# Designing a minibinder against RNA polymerase subunit G

The target is subunit G of the DNA-directed RNA polymerase from a Candidatus Helarchaeota archaeon, or possibly one domain of it.

Target sequence: MLELTGTIDKIEKSNISNVDLISMTTKDNQSKLTLELVKDINPFKEAAPIKIIFDTNPAKGDTQKLILNGYIYSIDKSDDLNKILISIGGLQLKIETPNEYDDFKTKKDLNIQFF

The starting binder is a helical protein of 65 residues: QFSYDFFTQLKILLKKSKEDAIKFLKHQLDKYEELKEKDEDDYEYVFKDISYEDIEKAIKILESQ

The predicted pose of the binder on its target:
């Protein structure tokens, strides 16, 4: 289980007109996340705080703003930065971080909860 | 509270715009090609629930309409 906290930096249009690009930065300013999400189901607002939980187990509770199921299809190390690509039903969550997470490996399914 | 899979997202986009559905399907092929360039061993992993061939067929059908 991994928990990240941060802020929604920006919500902008992707190259797919009904899909938003949601940019987030962790509280320590070391990691950036970019989420592709269908516009109609996007519950996020710019500048709002956000908590994200990554777990290999099914989601627990019912206070989440959004629950996604994804899988890691790429982890690439470049210049002391890890780029983790997660497929969420064919859309992407990208994580750019100097950190290594023991639980993150390619071909691994994840439950992703946003608070 | 929402959970989404490939077919649910495709349906939502197709109801809004055939062009968006085509772009979404092509996005999957782009991911495959990106992995191929990185010398990844398991390109089928990108297409957990649907094959490359099925994606190509779906694009062809939508473009012909």
């Amino acid at each position: 289980m991994l928990e990240l906290t941060g802020t929604i930096d920006k919500i902008e249009k992707s190259n797919i007109s009904n899909v938003d690009l949601i940019s987030m930065t962790t509280k320590d300013n070391q990691s950036k996340l970019t989420l592709e999400l269908v516009k109609d189901i996007n519950p996020f607002k710019e500048a709002a705080p956000i908590k994200i939980i990554f777990d290999t187990n099914p989601a627990k509770g019912d206070t989440q703003k959004l629950i996604l199921n994804g899988y890691i299809y790429s982890i690439d190390k470049s210049d002391d930065l890890n780029k983790i690509l997660i497929s969420i039903g064919g859309l992407q969550l990208k994580i750019e971080t100097p950190n290594e997470y023991d639980d993150f490996k390619t071909k691994k399914d994840l439950n992703i909860q946003f608070f | 509270q929402f959970s989404y899979d490939f077919f649910t997202q495709l349906k939502i986009l197709l109801k809004k715009s055939k062009e968006d559905a085509i772009k979404f399907l092509k996005h999957q092929l782009d991911k495959y090609e990106e992995l191929k360039e990185k010398d990844e061993d398991d390109y089928e992993y990108v297409f957990k629930d649907i094959s490359y061939e099925d994606i190509e067929k779906a694009i062809k059908i939508l473009e012909s309409q």

The site spans several strands and loops. One target loop, N15 to N18, offers polar groups around I16. Another exposes the backbone of G89 and G90, next to hydrophobic L91. The strands contribute aromatic Y71 and Y73 and charged E36, D76, K107 and D109. The binder meets this surface mainly with its first two helices, helped by the third and its flanking loops.

All structures, and every rise or fall in binding, come from computation, with no measurement to confirm them. Each variant is built on the best design so far, the working design, and compared with it. Mutations always refer to the binder.

## Q9I+D20S

This pair is predicted to be beneficial. Q9, in helix 1, hydrogen-bonds to the backbone of target I88 and G89; isoleucine trades those bonds for nonpolar contact with target V38 and G89, still touching L91. In helix 2, S20 keeps only part of the aspartate's bonding to target S17 and N18. Better hydrophobic packing may outweigh the polar losses, though neither mutation is tested alone. Both enter the working design.

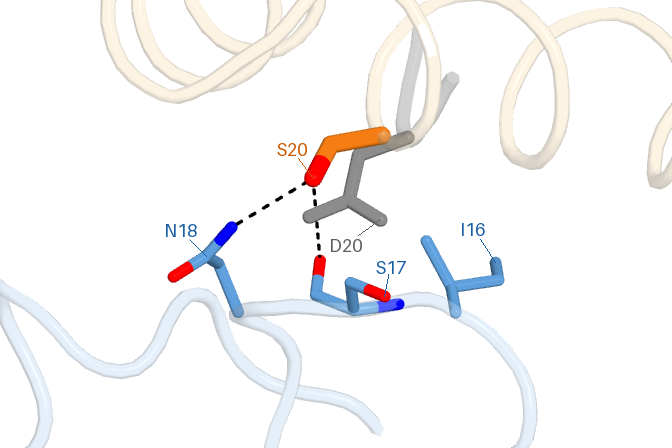
D20S beside target I16, S17 and N18, with the old side chain gray, the new one orange and target residues blue. Here and below, any dashes link polar atoms that lie close in one sampled model; the text counts only contacts that most of the models share.

## Q28N+K31R

Predicted affinity falls. Both helix 2 residues originally hydrogen-bond to the backbone of target G90, and neither replacement does. R31 instead forms a salt bridge with target E36 and touches Q92, while binder H27 loses its own bond to E36. The new charge pair apparently fails to repay these losses, and the working design stands.

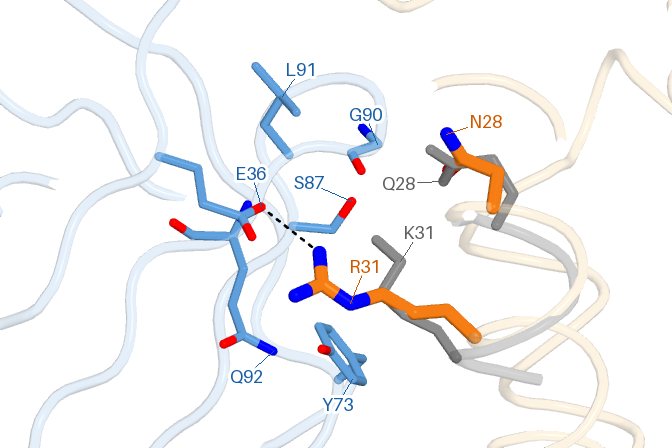
Q28N and K31R with target E36, Y73, G90 and Q92.

## Q28N+Y45S

The combination is predicted to be deleterious and is dropped. This time N28 keeps the bond to target G90. In helix 3, Y45 lies against target Y71 and K107, whereas the small serine only grazes Y71, and the backbones of binder residues 45 and 46 stop bonding to that tyrosine. A looser helix 3 could explain the result in this setting.

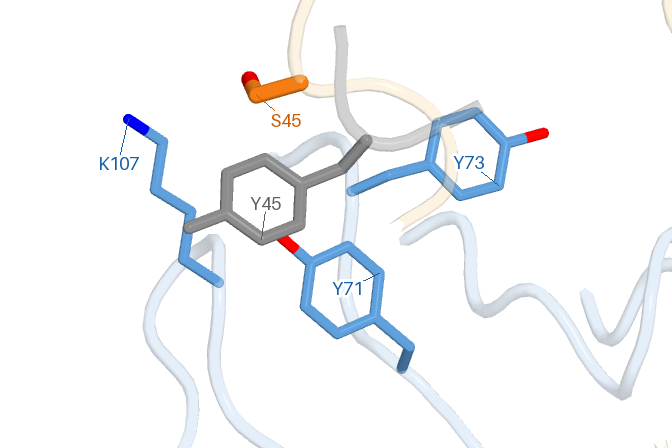
Y45S near target Y71, Y73 and K107.

## L13H+Q28S+K31Y

Predicted affinity falls sharply, and the variant is discarded. In the working design, L13 of helix 1 rests on target N18 and V19, while Q28 and K31 hold the G90 backbone. The variant cannot be placed reliably on the target, so its contacts are unknown. Disturbing a hydrophobic contact and the glycine loop together may be too much.

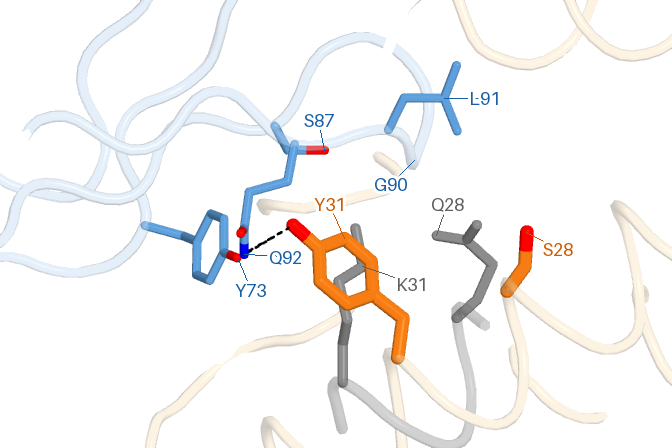
Q28S and K31Y with target Y73, S87, G90 and L91.

## H27F+D41R

These mutations are predicted to be strongly deleterious and are not kept. H27, in helix 2, touches target I16 and hydrogen-bonds to E36. Phenylalanine keeps the first contact but has no polar group for the carboxylate, a plausible cost. Binder loop residue D41 only brushes target K107, and arginine there finds no lasting partner. Binder S20 and Y45 also lose bonds, to the target S17 backbone and Y71 respectively.

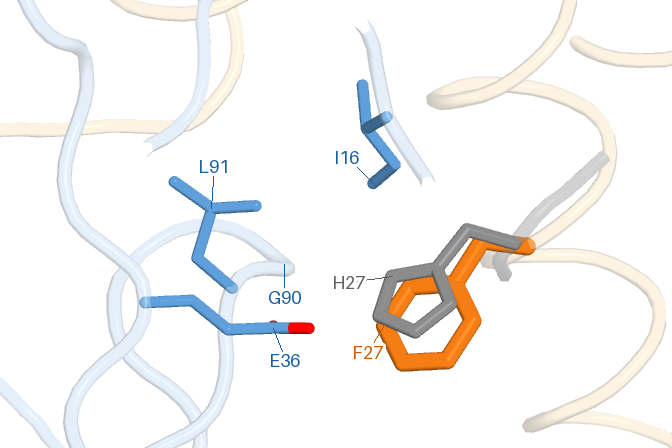
H27F with target I16, E36, G90 and L91.

## S17G+F24I

A large fall in predicted affinity rules this pair out, and no dependable pose emerges. Binder S17, a loop residue, has only marginal contact with target N18, but F24 in helix 2 spans target I16, G90 and L91. Isoleucine may be too short to cover that surface, and glycine may also loosen the binder's loop.

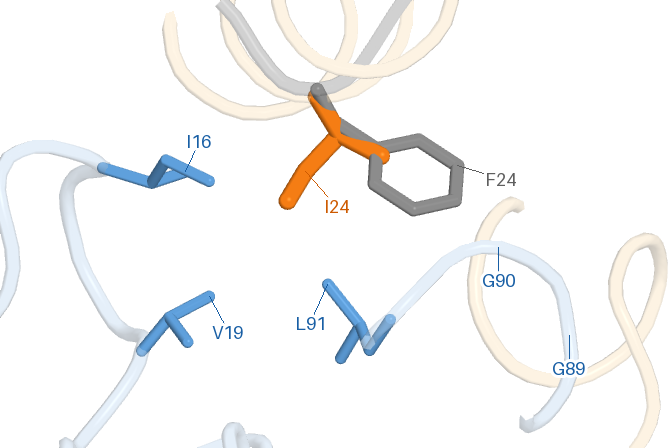
F24I with target I16, G89, G90 and L91.

## F2R+F24L

The prediction is deleterious, leaving the working design unchanged. L24 still meets target G90 and L91 but misses I16, consistent with the phenyl ring's reach being useful. At the start of helix 1, F2 touches target I41, whereas R2 makes a main-chain bond to I67. Binder Y4 meanwhile moves from target L37 and V38 to L66, so this rearrangement could also contribute.

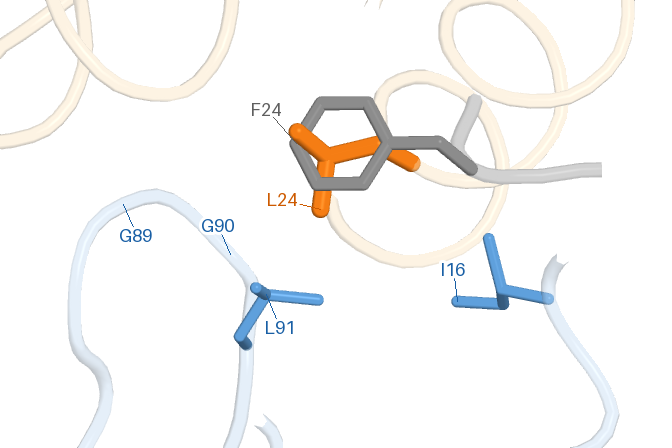
F24L with target I16, G89, G90 and L91.

## I9L+V46I

Predicted affinity falls steeply despite two conservative mutations, and neither is retained. L9 keeps target G89 and L91 but loses V38. In helix 3, I46 touches target Y73 as valine does, but its backbone no longer bonds to Y71. Binder Y4 and L13 shed contacts too. Small changes in branching may shift how the helices sit, although the contacts do not fully explain so large an effect.

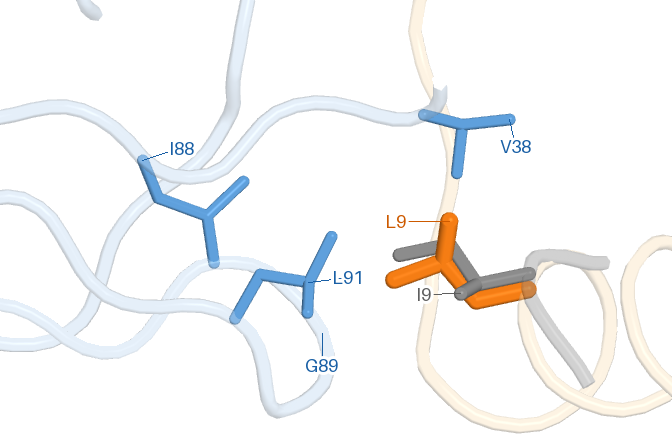
I9L with target V38, I88, G89 and L91.

## Y4K+S20D+H27K

Predicted affinity rises. K27 replaces histidine's hydrogen bond to target E36 with a salt bridge, as suits a dependably positive side chain. Restoring D20 rebuilds the network with the side chains and backbone of target S17 and N18. Y4, in helix 1, packs among target L37, V38, I41, L68 and I88, yet lysine makes no persistent contact there. The polar gains seem to outweigh that loss, and all three mutations are carried forward.

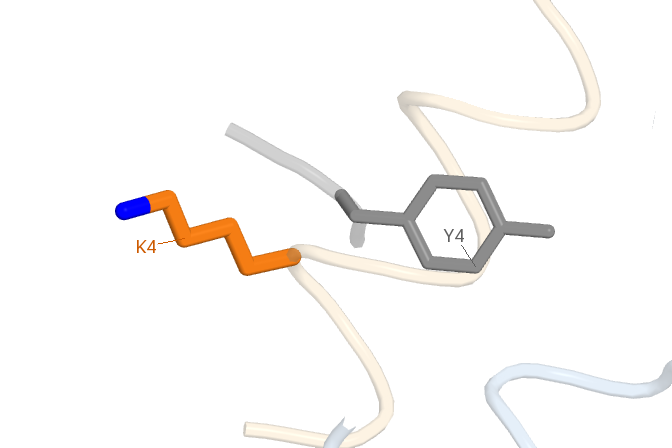
Y4K, with the old binder laid onto the new pose and no target residue close enough to draw.

## Q28N+K31R

On the updated working design, this pair is predicted to be neutral and is not adopted. Both replacements now keep their bonds to the target G90 backbone. R31 exchanges target Y73 and S87 for Q92 and a salt bridge with E36. Preserving the G90 bonds may be why the earlier penalty disappears: the same mutations can behave differently when their neighbors change.

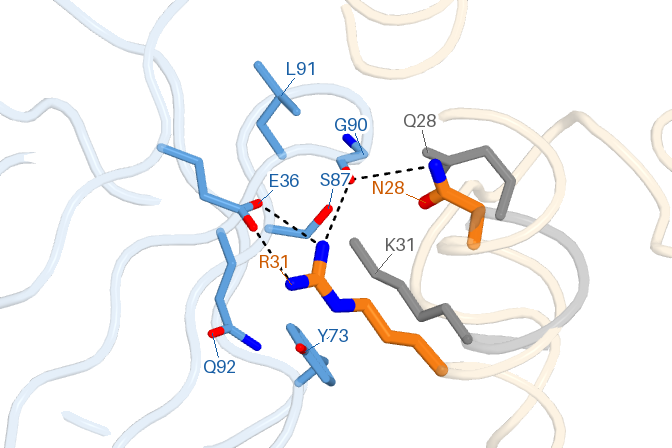
Q28N and K31R with target E36, Y73, S87, G90 and Q92.

## F6W+I12N

This helix 1 variant is predicted to be deleterious and is set aside. W6 lies on target G89 just as phenylalanine does, gaining no partner from its larger ring. I12 packs against target V38, while asparagine merely skims V38 and D40. Losing that hydrophobic contact is a reasonable, though untested, explanation.

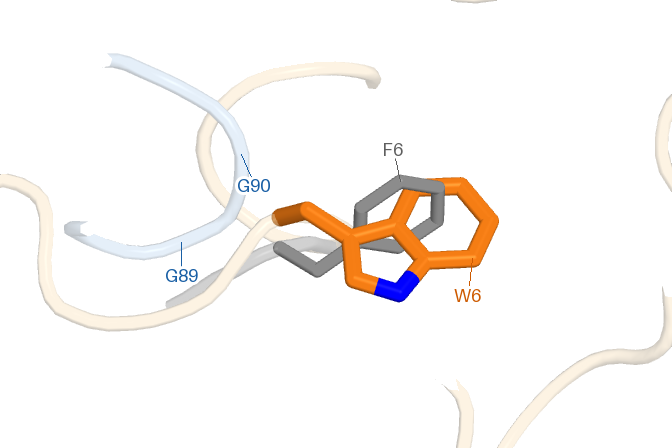
F6W beside target G89 and G90.

## Y45S+F47L

Predicted affinity rises, and both helix 3 mutations join the working design. Y45 packs against target Y71 and bonds to D109; serine instead hydrogen-bonds to Y71 through both side chain and backbone. Binder K48 also regains contact with Y71. Position 47 has no stable target contact before or after, so any effect is probably indirect. Since S45 makes neither bond in Q28N+Y45S, its value appears to depend on the surrounding sequence.

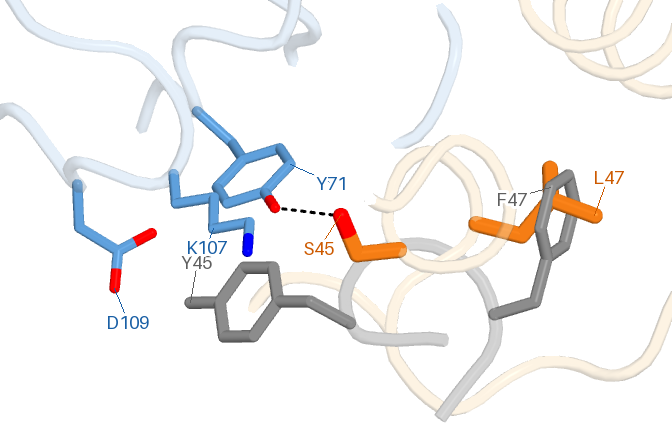
Y45S and F47L with target Y71, K107 and D109.

## F2K+L13I+K16V

Together these are predicted to be deleterious, so none is kept. K2 leaves target G89 for a salt bridge with D109. I13 retains target I16 and V19 but loses N18, and V16, in helix 1, cannot form lysine's salt bridge with target D40. Binder D20 also stops bonding to N18, suggesting that a weaker hold on this loop outweighs the new charge pair.

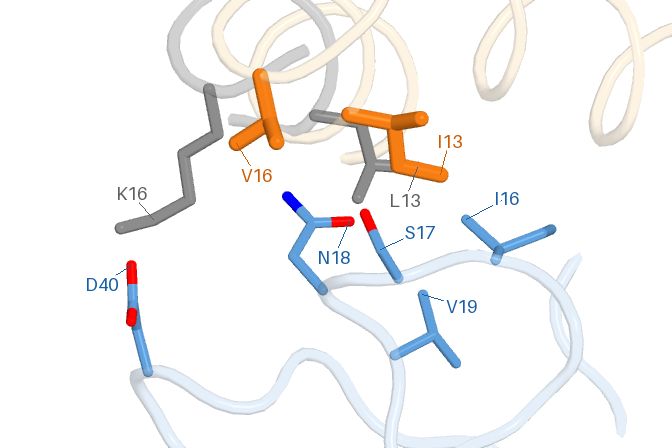
L13I and K16V with target I16, N18, V19 and D40.

## K4E+Q28N

Predicted affinity falls, and the working design stays. E4 touches target I41, where lysine has no regular partner, and N28 preserves the G90 bond. Elsewhere, binder Q1, F2 and L13 lose target N69, G89 and N18 respectively. Helix 1 may be settling less well, but either mutation could be responsible.

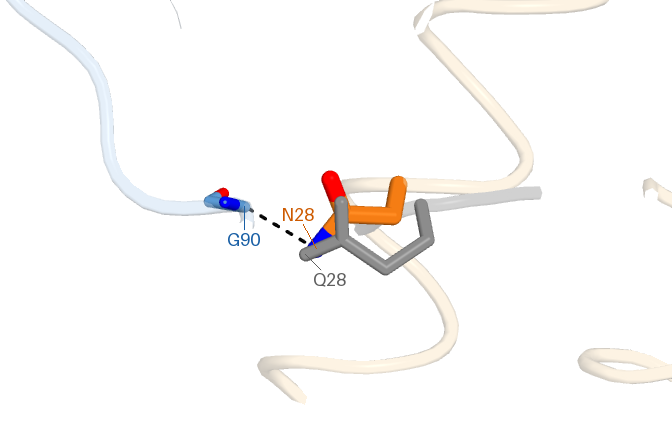
Q28N beside target G90.

## Q28N+L62V

This variant is also predicted to be deleterious and is passed over. N28 again bonds to target G90, and position 62, in helix 4, stays off the interface with either residue. Binder L13 loses target N18, while F2 gains Y71 and S87. These contacts offer no clear explanation.

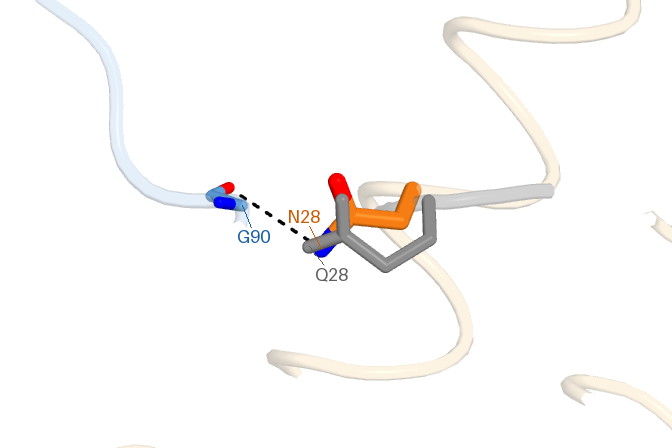
Q28N and target G90.

## D20S+K23T

Predicted affinity falls, so both helix 2 residues stay as they are. S20 keeps just the bond to the target S17 backbone. T23 still touches target I16 but lacks lysine's reach to the N15 backbone, and binder L13 loses N18 and V19. Serine's earlier success comes alongside Q9I, so it may only have been tolerated there.

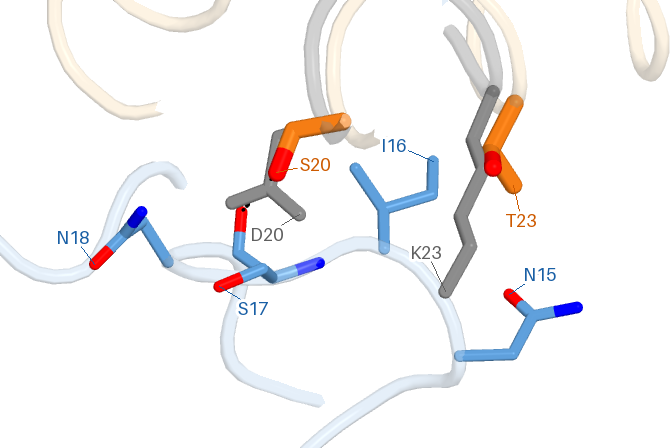
D20S and K23T with target N15, I16, S17 and N18.

## I9Q+S17L+K27R

The combination is predicted to be strongly deleterious and is rejected. Q9 recovers its bonds to the backbone of target I88 and G89, binder L17 only brushes target S17 and N18, and R27 keeps the E36 salt bridge. The contacts do not account for the fall. One possibility is the cost of stripping water from glutamine beside hydrophobic residues.

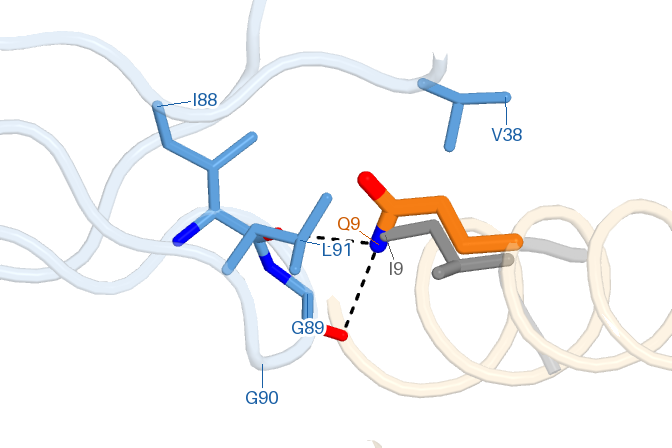
I9Q with target V38, I88, G89 and L91.

## Q28E+K48E

Predicted affinity falls heavily, no trustworthy pose is found, and the working design is retained. Glutamate lacks the amide that lets Q28 donate a hydrogen bond to the target G90 backbone. K48, in the loop after helix 3, touches target Y71 and pairs with D109, so reversing its charge could turn attraction into repulsion.

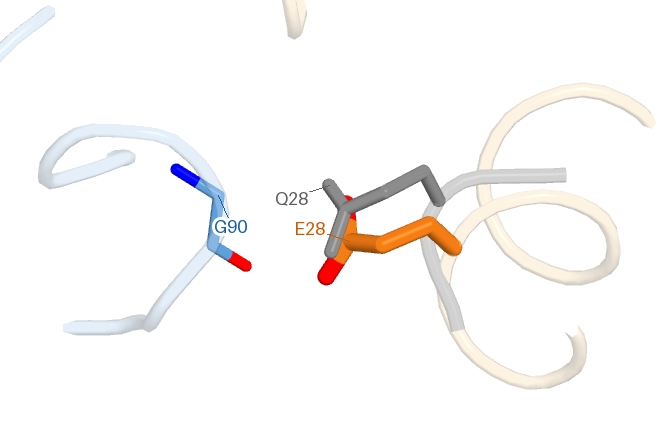
Q28E beside target G90, with the variant laid onto the earlier design's pose.

## The final design

The best design overall carries Y4K+Q9I+H27K+Y45S+F47L, with D20 back as it began. Its predicted affinity is far above that of the starting binder, and its interface is modelled with confidence.

Final sequence: QFSKDFFTILKILLKKSKEDAIKFLKKQLDKYEELKEKDEDDYESVLKDISYEDIEKAIKILESQ

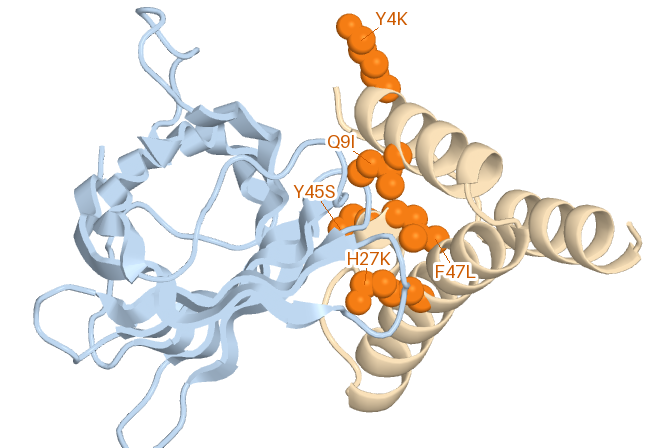
The whole final complex, with the target pale blue, the binder pale orange and side chains that differ from the start as orange spheres.

## What this target wants from a binder

Because mutations come in groups, preferences at single positions remain inferences. The predictions favor a hydrophobic center over target G89, G90 and L91, formed by binder F6, I9 and F24, with L13 against target I16 and V19. Around it they favor polar side chains that reach the target's backbone: aspartate at 20 for S17 and N18, lysine at 23 for N15, and glutamine at 28 and lysine at 31 for G90.

They also favor complementary charges. Binder K16, K27, K38 and K48 meet target D40, E36, D76 and D109 respectively, and binder D42 meets K107. At the target's tyrosines, binder L35 and V46 cover Y73, while serine at 45 suits Y71 where the surrounding sequence lets it hydrogen-bond.

The predictions argue against replacing the ring at 24 with a smaller aliphatic side chain, leaving target E36 without a polar partner, placing acids at 28 and 48 together, and stripping bonds from the target's N15 to N18 loop. Even conservative swaps, such as those at 9 and 46, need checking in the context of the whole interface.